# Shaping a minibinder against a Gordonia DUF1801 protein

The starting design is a 69-residue minibinder with three helices, and how it sits on its target is uncertain. That target is a DUF1801 domain-containing protein from Gordonia sp. X0973. All structures and binding outcomes here come from computer prediction, not from measurement.

Target sequence: MAKTRPTGESVTDFIASIANARRRADTSTAVEMFRSVTGARPEMWGPSIIGFGRNPYTTADGAEHDWFTVGLSPRRQALTLYGISEAAHADLLDRLGPHTTGKGCLYVKNLADVDEEVLRRLVEISWRENDDAATTT

Starting binder: MTIEEMKRLIEEVFREGKVEKNPELAKEFREIRAAASRPGLSRREERKLVRWFRPLIYDYPELLEELAQ

In silico complex, binder last:
């Protein structure tokens, strides 16, 4: 299987290519929020994922692969936020505002409708929890 | 994420019945399910499996969406 990988493509150019003006603005806002919270440089992963940080993994054949720690992707139906744990943070999710959840991700239609500070906190916690060495409370 | 949460998510993927549209992805989900089902996994082994699982599950919705396009 072809693995999603860093592409080296411009994040700025990708955001500019988003046709829907609201989705484009929300993506730009979310990228700045993720960068501010994580301290990591945004990078393109595959055709549409903007990823932050590196959390590598090893497959059964012993090969090592890069992966991001948290990320986001502007999709047709929603802005998808990857790496946000739903089960560990139900109280924060209850306060976030309109969203839905998927397997290991969060879907937001309009960033203006969610509580920015709650979202920043969710990203911060998820960033720290994805580092196995820092999983102590 | 815990190993038990990972196992639950894997079963949800197969229960939904859509992963079979991407045979390479389905194969990888089956491999990690088999590895996670082995008795006597150490905590280190569990963490390694969870690290392998994260890209599969994070990428899964996007791969399905691409196939539907």
């Amino acid at each position: 299987m072809a693995k999603t990988r860093p592409t080296g493509e411009s994040v700025t150019d990708f955001i500019a290519s988003i046709a829907n003006a609201r989705r484009r603005a929300d993506t730009s806002t979310a990228v700045e929020m993720f960068r501010s919270v994580t301290g990591a440089r945004p990078e393109m992963w595959g055709p549409s994922i903007i990823g932050f940080g590196r959390n590598p993994y090893t497959t059964a054949d012993g090969a090592e692969h890069d992966w991001f720690t948290v990320g986001l992707s502007p999709r047709r139906q929603a802005l998808t936020l990857y790496g946000i744990s739903e089960a560990a943070h139900a109280d924060l999710l209850d306060r976030l505002g309109p969203h839905t959840t998927g397997k290991g991700c969060l879907y937001v239609k309009n960033l203006a409708d969610v509580d920015e500070e709650v979202l920043r906190r969710l990203v911060e916690i998820s960033w720290r929890e994805n580092d196995d060495a820092a999983t102590t409370t | 994420m815990t190993i038990e949460e990972m196992k639950r998510l894997i079963e949800e993927v197969f229960r939904e019945g859509k992963v079979e549209k991407n045979p390479e992805l389905a194969k990888e989900f089956r491999e990690i399910r088999a590895a996670a089902s082995r008795p006597g996994l150490s905590r280190r082994e569990e963490r390694k499996l969870v690290r392998w699982f994260r890209p599969l599950i994070y990428d899964y919705p996007e791969l399905l969406e691409e196939l539907a396009q």

Each mutant is built from, and compared with, the current lead, meaning the best design so far. Changes are always to the binder, and target residues are labelled as such.

## Along the binder's third helix

Problem: Is predicted binding preserved, improved, or reduced after changing Trp52 to Tyr and Leu56 to Arg, both in helix 3?

Solution: Reduced. The changes shrink an aromatic ring and put a charge in place of a hydrophobic side chain. Neither design docks reliably, so contacts cannot explain the drop.

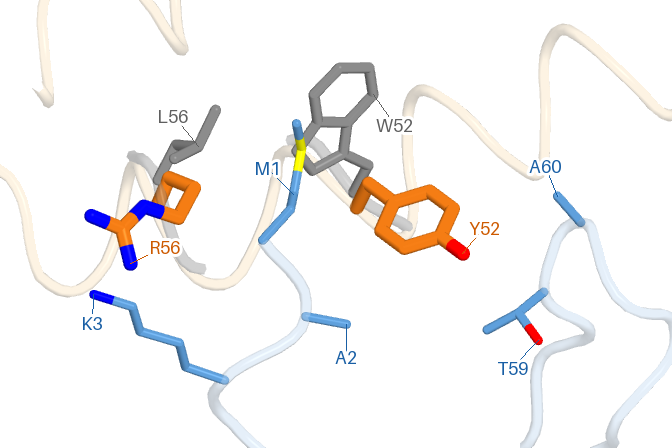
Trp52 to Tyr and Leu56 to Arg near target Met1, Lys3 and Thr59, with the old binder laid onto the new pose (old side chains gray, new orange, target residues blue). Here and below, any dashes link polar atoms that lie close in one sampled model; a bond that most other predictions lack is treated as absent in the text.

Problem: Is the predicted effect of Arg51 to Gln, in helix 3, on affinity positive, negative, or null?

Solution: Negative. A long, charged side chain becomes shorter and neutral, but with the placement still uncertain, no lost contact can be blamed.

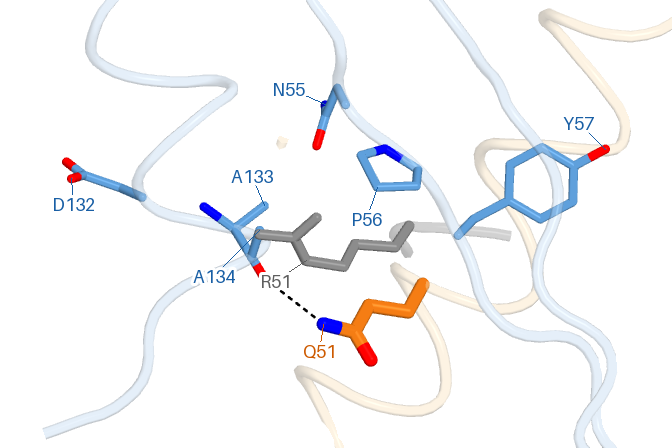
Arg51 to Gln near target Asn55, Pro56, Tyr57 and Ala133.

Problem: What do Leu25 to Ile in helix 2, with Leu56 to Val and Glu65 to Ser in helix 3, do to predicted affinity?

Solution: Nothing meaningful. Two hydrophobic swaps and the loss of a charge leave the binder without a settled position. The starting design remains the current lead.

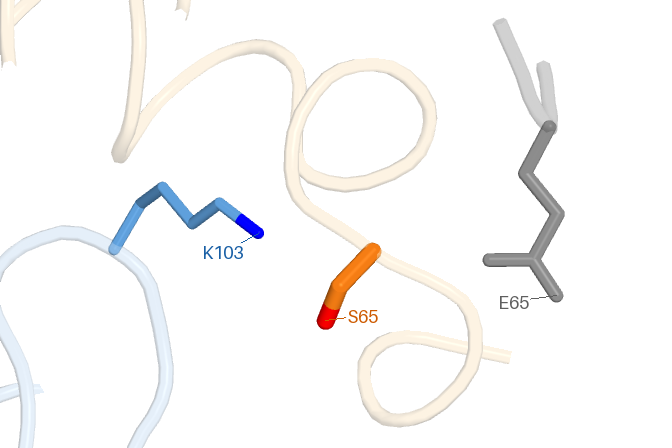
Glu65 to Ser and target Lys103, with the old binder laid onto the new pose.

Problem: Does Trp52 to Tyr alone make the binder stick better in the prediction?

Solution: No, it makes predicted binding worse, even without Arg56. Tryptophan's larger ring may matter, though the unsettled structures cannot show why.

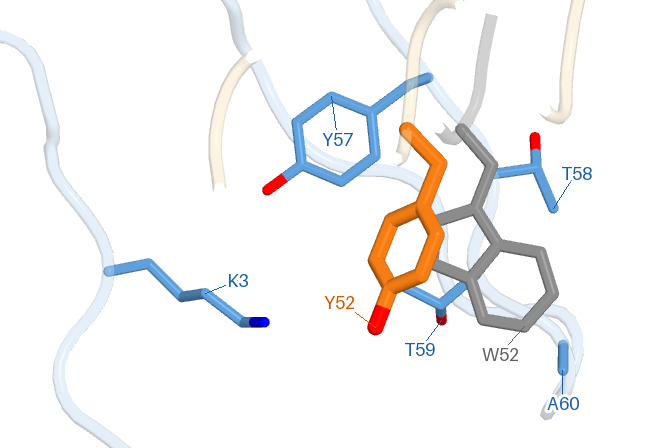
Trp52 to Tyr near target Tyr57, Thr59 and Ala60.

Problem: True or false: the Asp59 to Glu mutant, changed in helix 3, is predicted to bind less tightly than the current lead.

Solution: False; it is predicted to bind more tightly. A credible docking appears, with Glu59 lying against target Thr4 and hydrogen bonding to its side chain and backbone. The charge is unchanged, so the extra reach probably helps. This mutant becomes the current lead.

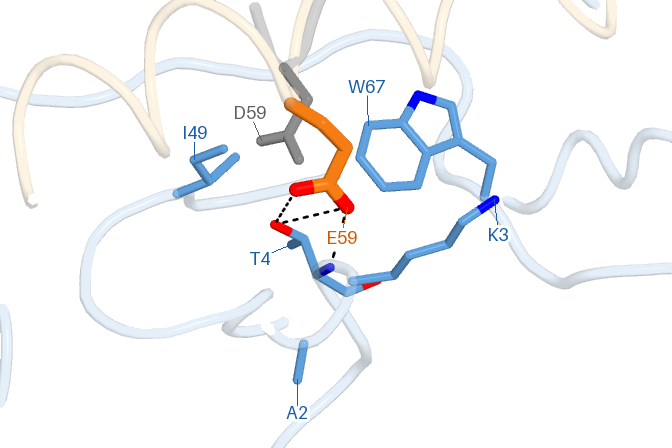
Asp59 to Glu near target Ala2, Lys3, Thr4 and Trp67.

Problem: Evaluate the effect of Glu65 to Asp, late in helix 3, on predicted affinity.

Solution: No discernible effect. Glu65 only grazes target Arg75, whereas Asp65 rests against it and forms a salt bridge. The added contacts bring no net gain, and Glu65 stays.

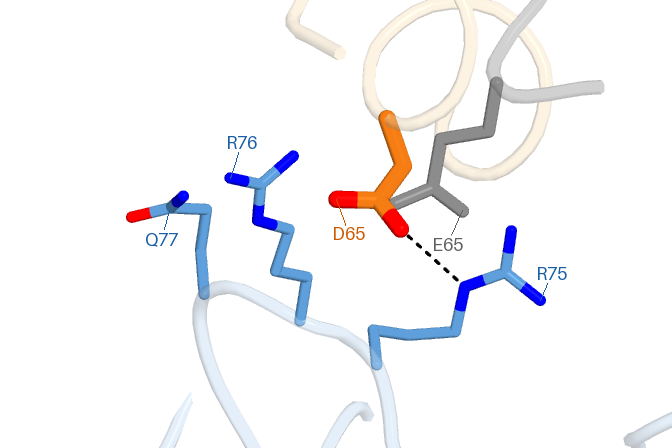
Glu65 to Asp near target Arg75, Arg76 and Gln77.

Problem: Is predicted binding preserved, improved, or reduced following Arg54 to Ile in helix 3?

Solution: Reduced. Arg54 lies against target Asn130 and hydrogen bonds to it. Isoleucine is shorter and its side chain cannot hydrogen bond, which may be why the docking becomes uncertain.

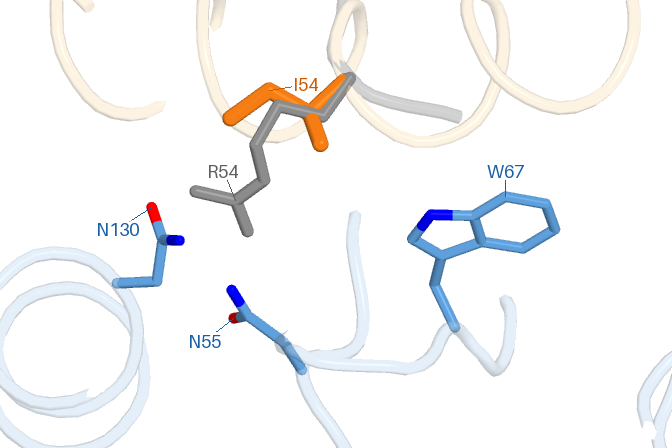
Arg54 to Ile near target Asn55, Trp67 and Asn130, with the mutant laid onto the earlier pose.

Problem: Is the predicted effect of Glu12 to Trp in helix 1, with Trp52 to Thr in helix 3, positive, negative, or null?

Solution: Strongly negative, and the binder loses its defined position. Glu12 only brushes target Lys103, while Trp52 covers target Tyr57, Thr59 and Ala60. Losing that broad ring is the likelier cause, given the earlier Tyr52 result, but the bulky Trp12 may contribute.

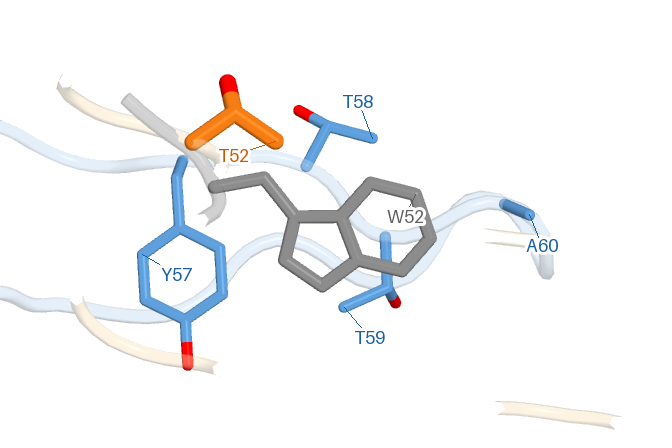
Trp52 to Thr near target Tyr57, Thr58, Thr59 and Ala60.

## Facing the target's N-terminus and loops

Problem: What does Glu59 to Arg do to predicted affinity?

Solution: Nothing meaningful. The hydrogen bonds to target Thr4 go, but the binder shifts: Arg59 meets target Met1, and binder Glu12 and Tyr58 settle against target Lys103 and Gly83, respectively. Length may therefore matter more than charge at position 59. Glu59 stays.

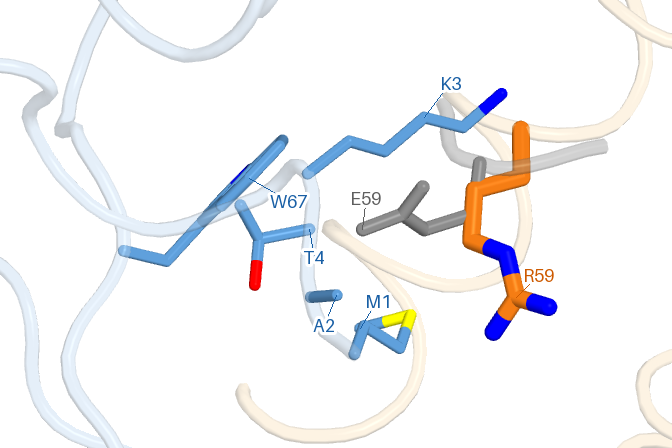
Glu59 to Arg near target Met1, Lys3, Thr4 and Trp67.

Problem: Do Asn22 to Asp, in a loop, and Pro61 to Asp, in helix 3, make the binder stick better in the prediction?

Solution: Yes, predicted binding improves greatly. Pro61 has no lasting contact, but Asp61 nestles against target Gly102, Lys103 and Cys105 and hydrogen bonds to the backbone of target Lys103 and Gly104. A carboxylate suits a loop's exposed NH groups. Position 22, meanwhile, loses its faint touch on target Met1.

The binder also shifts, so its Glu28 and Arg54 hydrogen bond to the backbone of target Met1 and Thr69, respectively, and its Glu5 leaves the like-charged target Glu86. Asp61 is the likelier driver, although neither change is tested alone. Both enter the current lead.

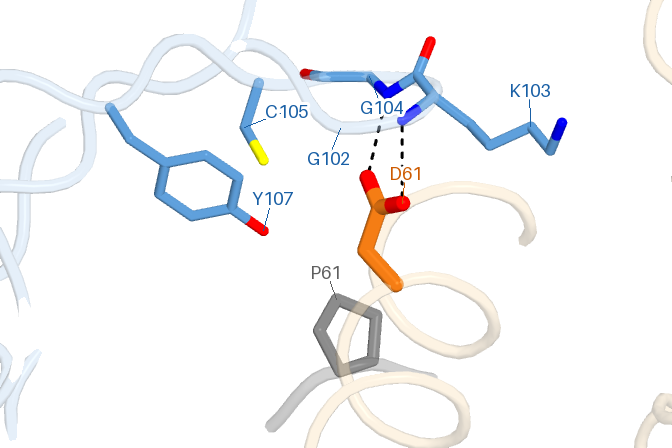
Pro61 to Asp near target Gly102, Lys103, Gly104 and Cys105.

Problem: True or false: the Glu28 to Asp mutant, changed in helix 2, is predicted to bind less tightly than the current lead.

Solution: False; predicted binding is roughly equal. The shorter acid stops leaning on target Met1 but keeps the hydrogen bond to its backbone, suggesting that the lost packing is dispensable. Glu28 stays.

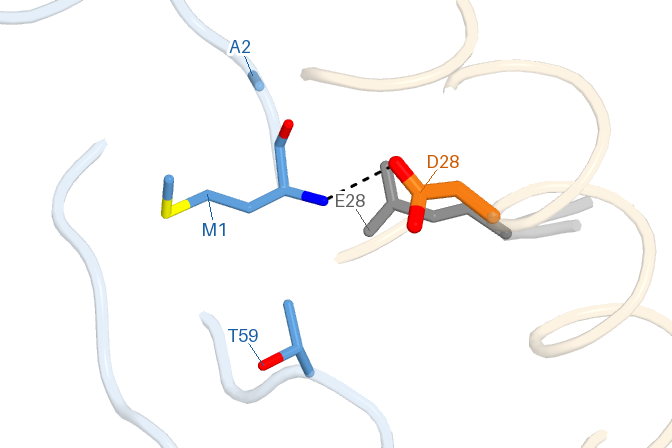
Glu28 to Asp near target Met1, Ala2 and Thr59.

## Around the target's strands

Problem: Evaluate the effect of Tyr58 to Gln, in helix 3, on predicted affinity.

Solution: No discernible effect. Tyr58 sits against target Ile49, Trp67 and Tyr82. Gln58 keeps the latter two, and binder Val13 gains contact with target Lys103. The ring seems unnecessary, but the current lead is unchanged.

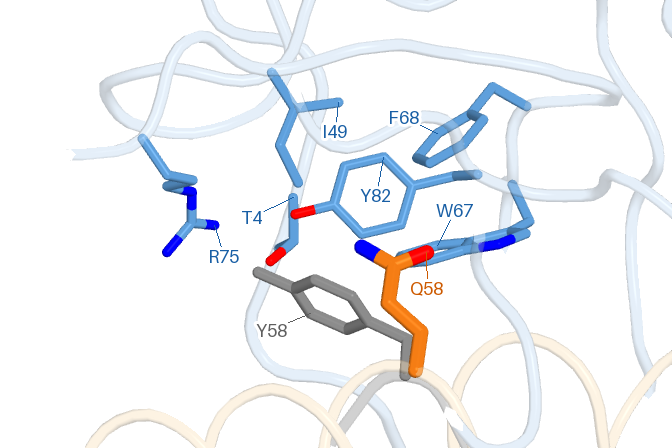
Tyr58 to Gln near target Ile49, Trp67 and Tyr82.

Problem: Is predicted binding preserved, improved, or reduced following Val50 to Ile, Tyr58 to Gln and Glu62 to Met, all in helix 3?

Solution: Improved. Met62 gives up Glu62's salt bridge with target Arg75 and takes over Tyr58's patch of target Ile49, Trp67 and Tyr82, a good match for a flexible, nonpolar side chain. Gln58 now hydrogen bonds to target Trp67, and binder Glu65 to target Tyr82. Ile50 just reaches target Ala133, where Val50 has no steady contact.

Since Gln58 alone is neutral, it may help by making room for Met62, but the credit cannot be divided. All three changes enter the current lead.

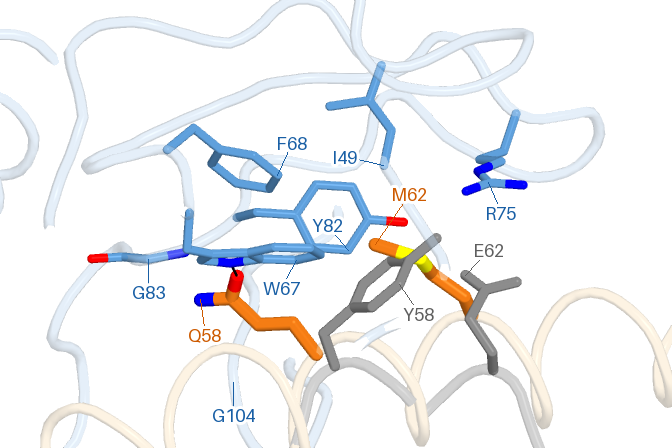
Tyr58 to Gln and Glu62 to Met near target Ile49, Trp67, Arg75 and Tyr82.

## Polar contacts and the interface rim

Problem: Is the predicted effect of Glu12 to Gly, in helix 1, on affinity positive, negative, or null?

Solution: Null. A salt bridge with target Lys103 disappears at no apparent cost, perhaps because binder Glu16 also pairs with that lysine. Glu12 stays.

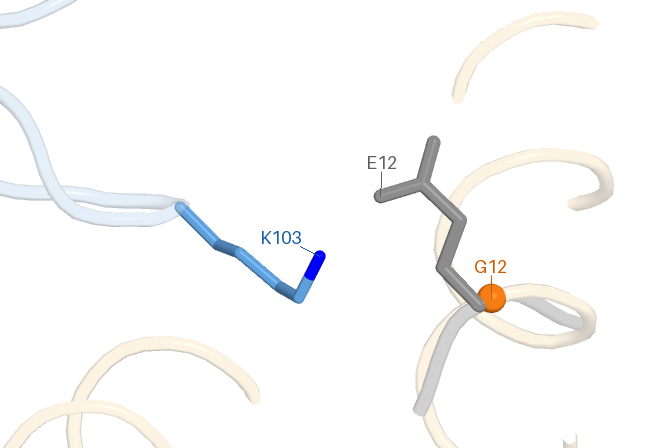
Glu12 to Gly beside target Lys103.

Problem: What do Glu59 to Asp, Asp61 to Gly and Glu65 to Lys, all in helix 3, do to predicted affinity?

Solution: They lower it sharply, and the docking is no longer reliable. Glu59, which hydrogen bonds to target Lys3 and Thr4, is shortened. Asp61 loses the side chain that holds the target's Lys103 loop. Glu65, which pairs with target Arg75 and hydrogen bonds to target Tyr82 and Tyr107, becomes a lysine that could repel that arginine. Any or all could be responsible.

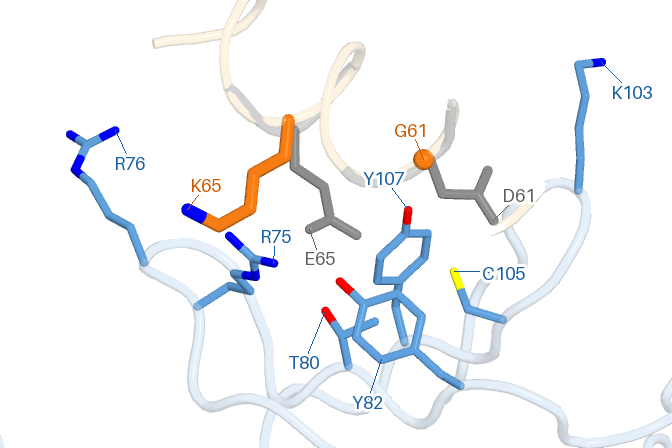
Glu65 to Lys and Asp61 to Gly near target Arg75, Tyr82, Lys103 and Tyr107, with the mutant laid onto the earlier pose.

Problem: Does Arg51 to Ser make the binder stick better in the prediction?

Solution: No, predicted binding stays roughly where it is. Arg51's hydrogen bond to the backbone of target Asp131 gives way to light touches on target Pro56, Tyr57 and Ala133. Contacts do not explain why Ser is tolerated here when Gln hurts the starting design. Arg51 stays.

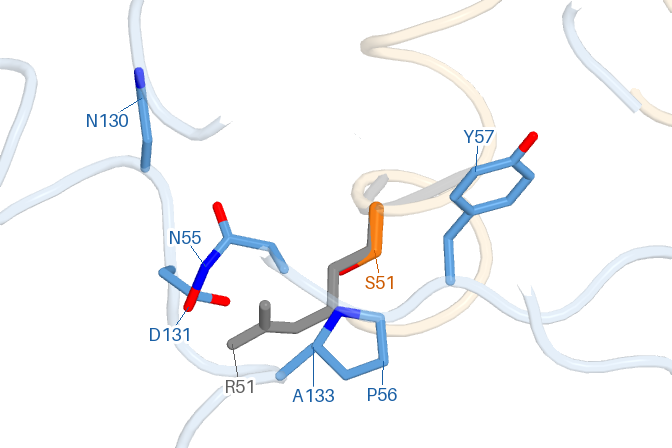
Arg51 to Ser near target Pro56, Tyr57, Asp131 and Ala133.

Problem: True or false: the Glu28 to Phe mutant is predicted to bind less tightly than the current lead.

Solution: True, it is predicted to bind less tightly. Phe28 still rests on target Met1 but cannot hydrogen bond to its backbone, and binder Glu65 loses its packing against target Arg75. Because Asp28 keeps the hydrogen bond and is tolerated, that bond appears to count for more than nonpolar contact.

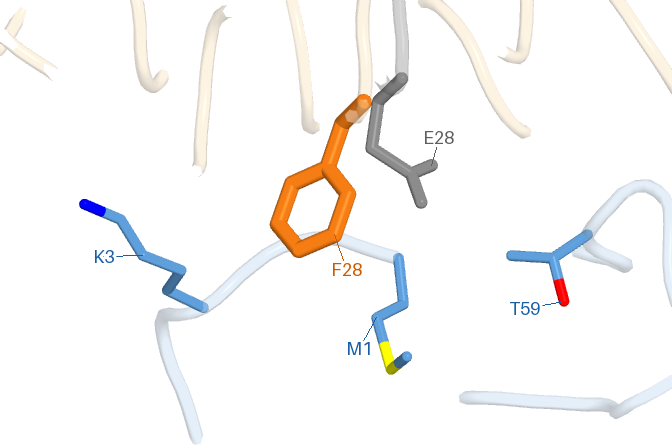
Glu28 to Phe near target Met1, Lys3 and Thr59.

Problem: Evaluate the effect of Arg47 to Val, Ile57 to Tyr and Tyr60 to Trp, all in helix 3, on predicted affinity.

Solution: Predicted affinity decreases. Val47 loses Arg47's contact with target Ala134. Positions 57 and 60 still touch target Lys103, but binder Glu12, Val13 and Glu16 lose their contacts with it. The larger rings may crowd helix 1 away from the lysine, though no change is isolated.

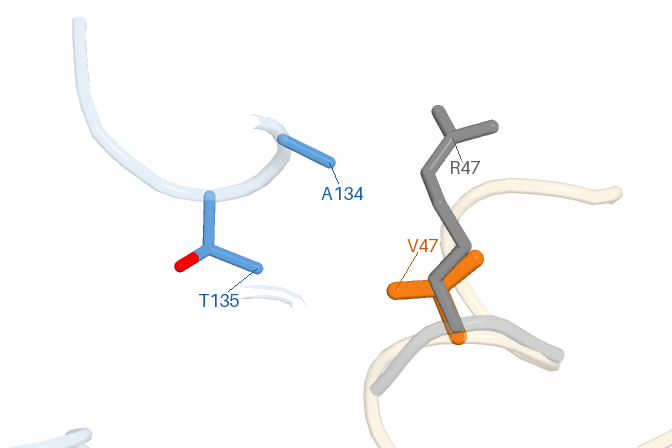
Arg47 to Val near target Ala134 and Thr135.

## What this target wants

The best design carries Asn22 to Asp, Val50 to Ile, Tyr58 to Gln, Asp59 to Glu, Pro61 to Asp and Glu62 to Met. It docks confidently and is predicted to bind far better than the start.

Final binder: MTIEEMKRLIEEVFREGKVEKDPELAKEFREIRAAASRPGLSRREERKLIRWFRPLIQEYDMLLEELAQ

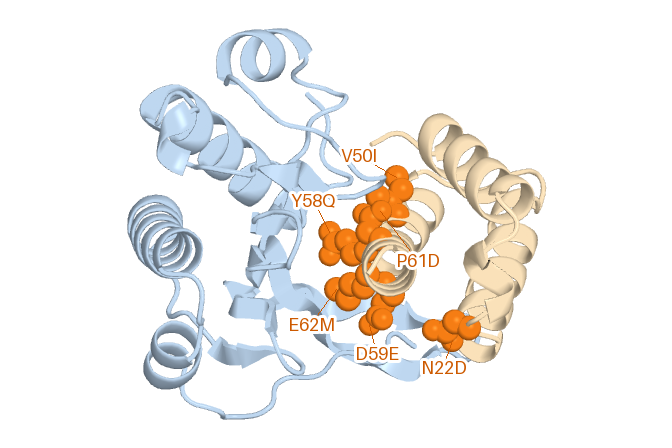
The final complex, with the target pale blue, the binder pale orange and the side chains that differ from the start as orange spheres.

The predictions favor an interface carried by the binder's helix 3. They favor a large ring at 52, lying over target Tyr57, Thr59 and Ala60, and a long hydrogen bond donor at 54 for the target's Thr69 backbone. Position 59 suits a side chain long enough to reach the target's N-terminus, with an acid at 28 holding the backbone of target Met1.

From changes made in groups, and so with less certainty, they favor Asp61 against the target's Lys103 loop, nonpolar Met62 beside Gln58 on the target's Ile49, Trp67 and Tyr82 patch, and an acid at 65 facing target Arg75.

The predictions argue against shrinking Trp52, returning to Asp59, or placing Ile at 54 or Phe at 28. More tentatively, they argue against Gly61, Lys65 and bulkier rings around target Lys103. An individual salt bridge can be expendable, as at position 12, so weigh each contact by what happens when it is removed.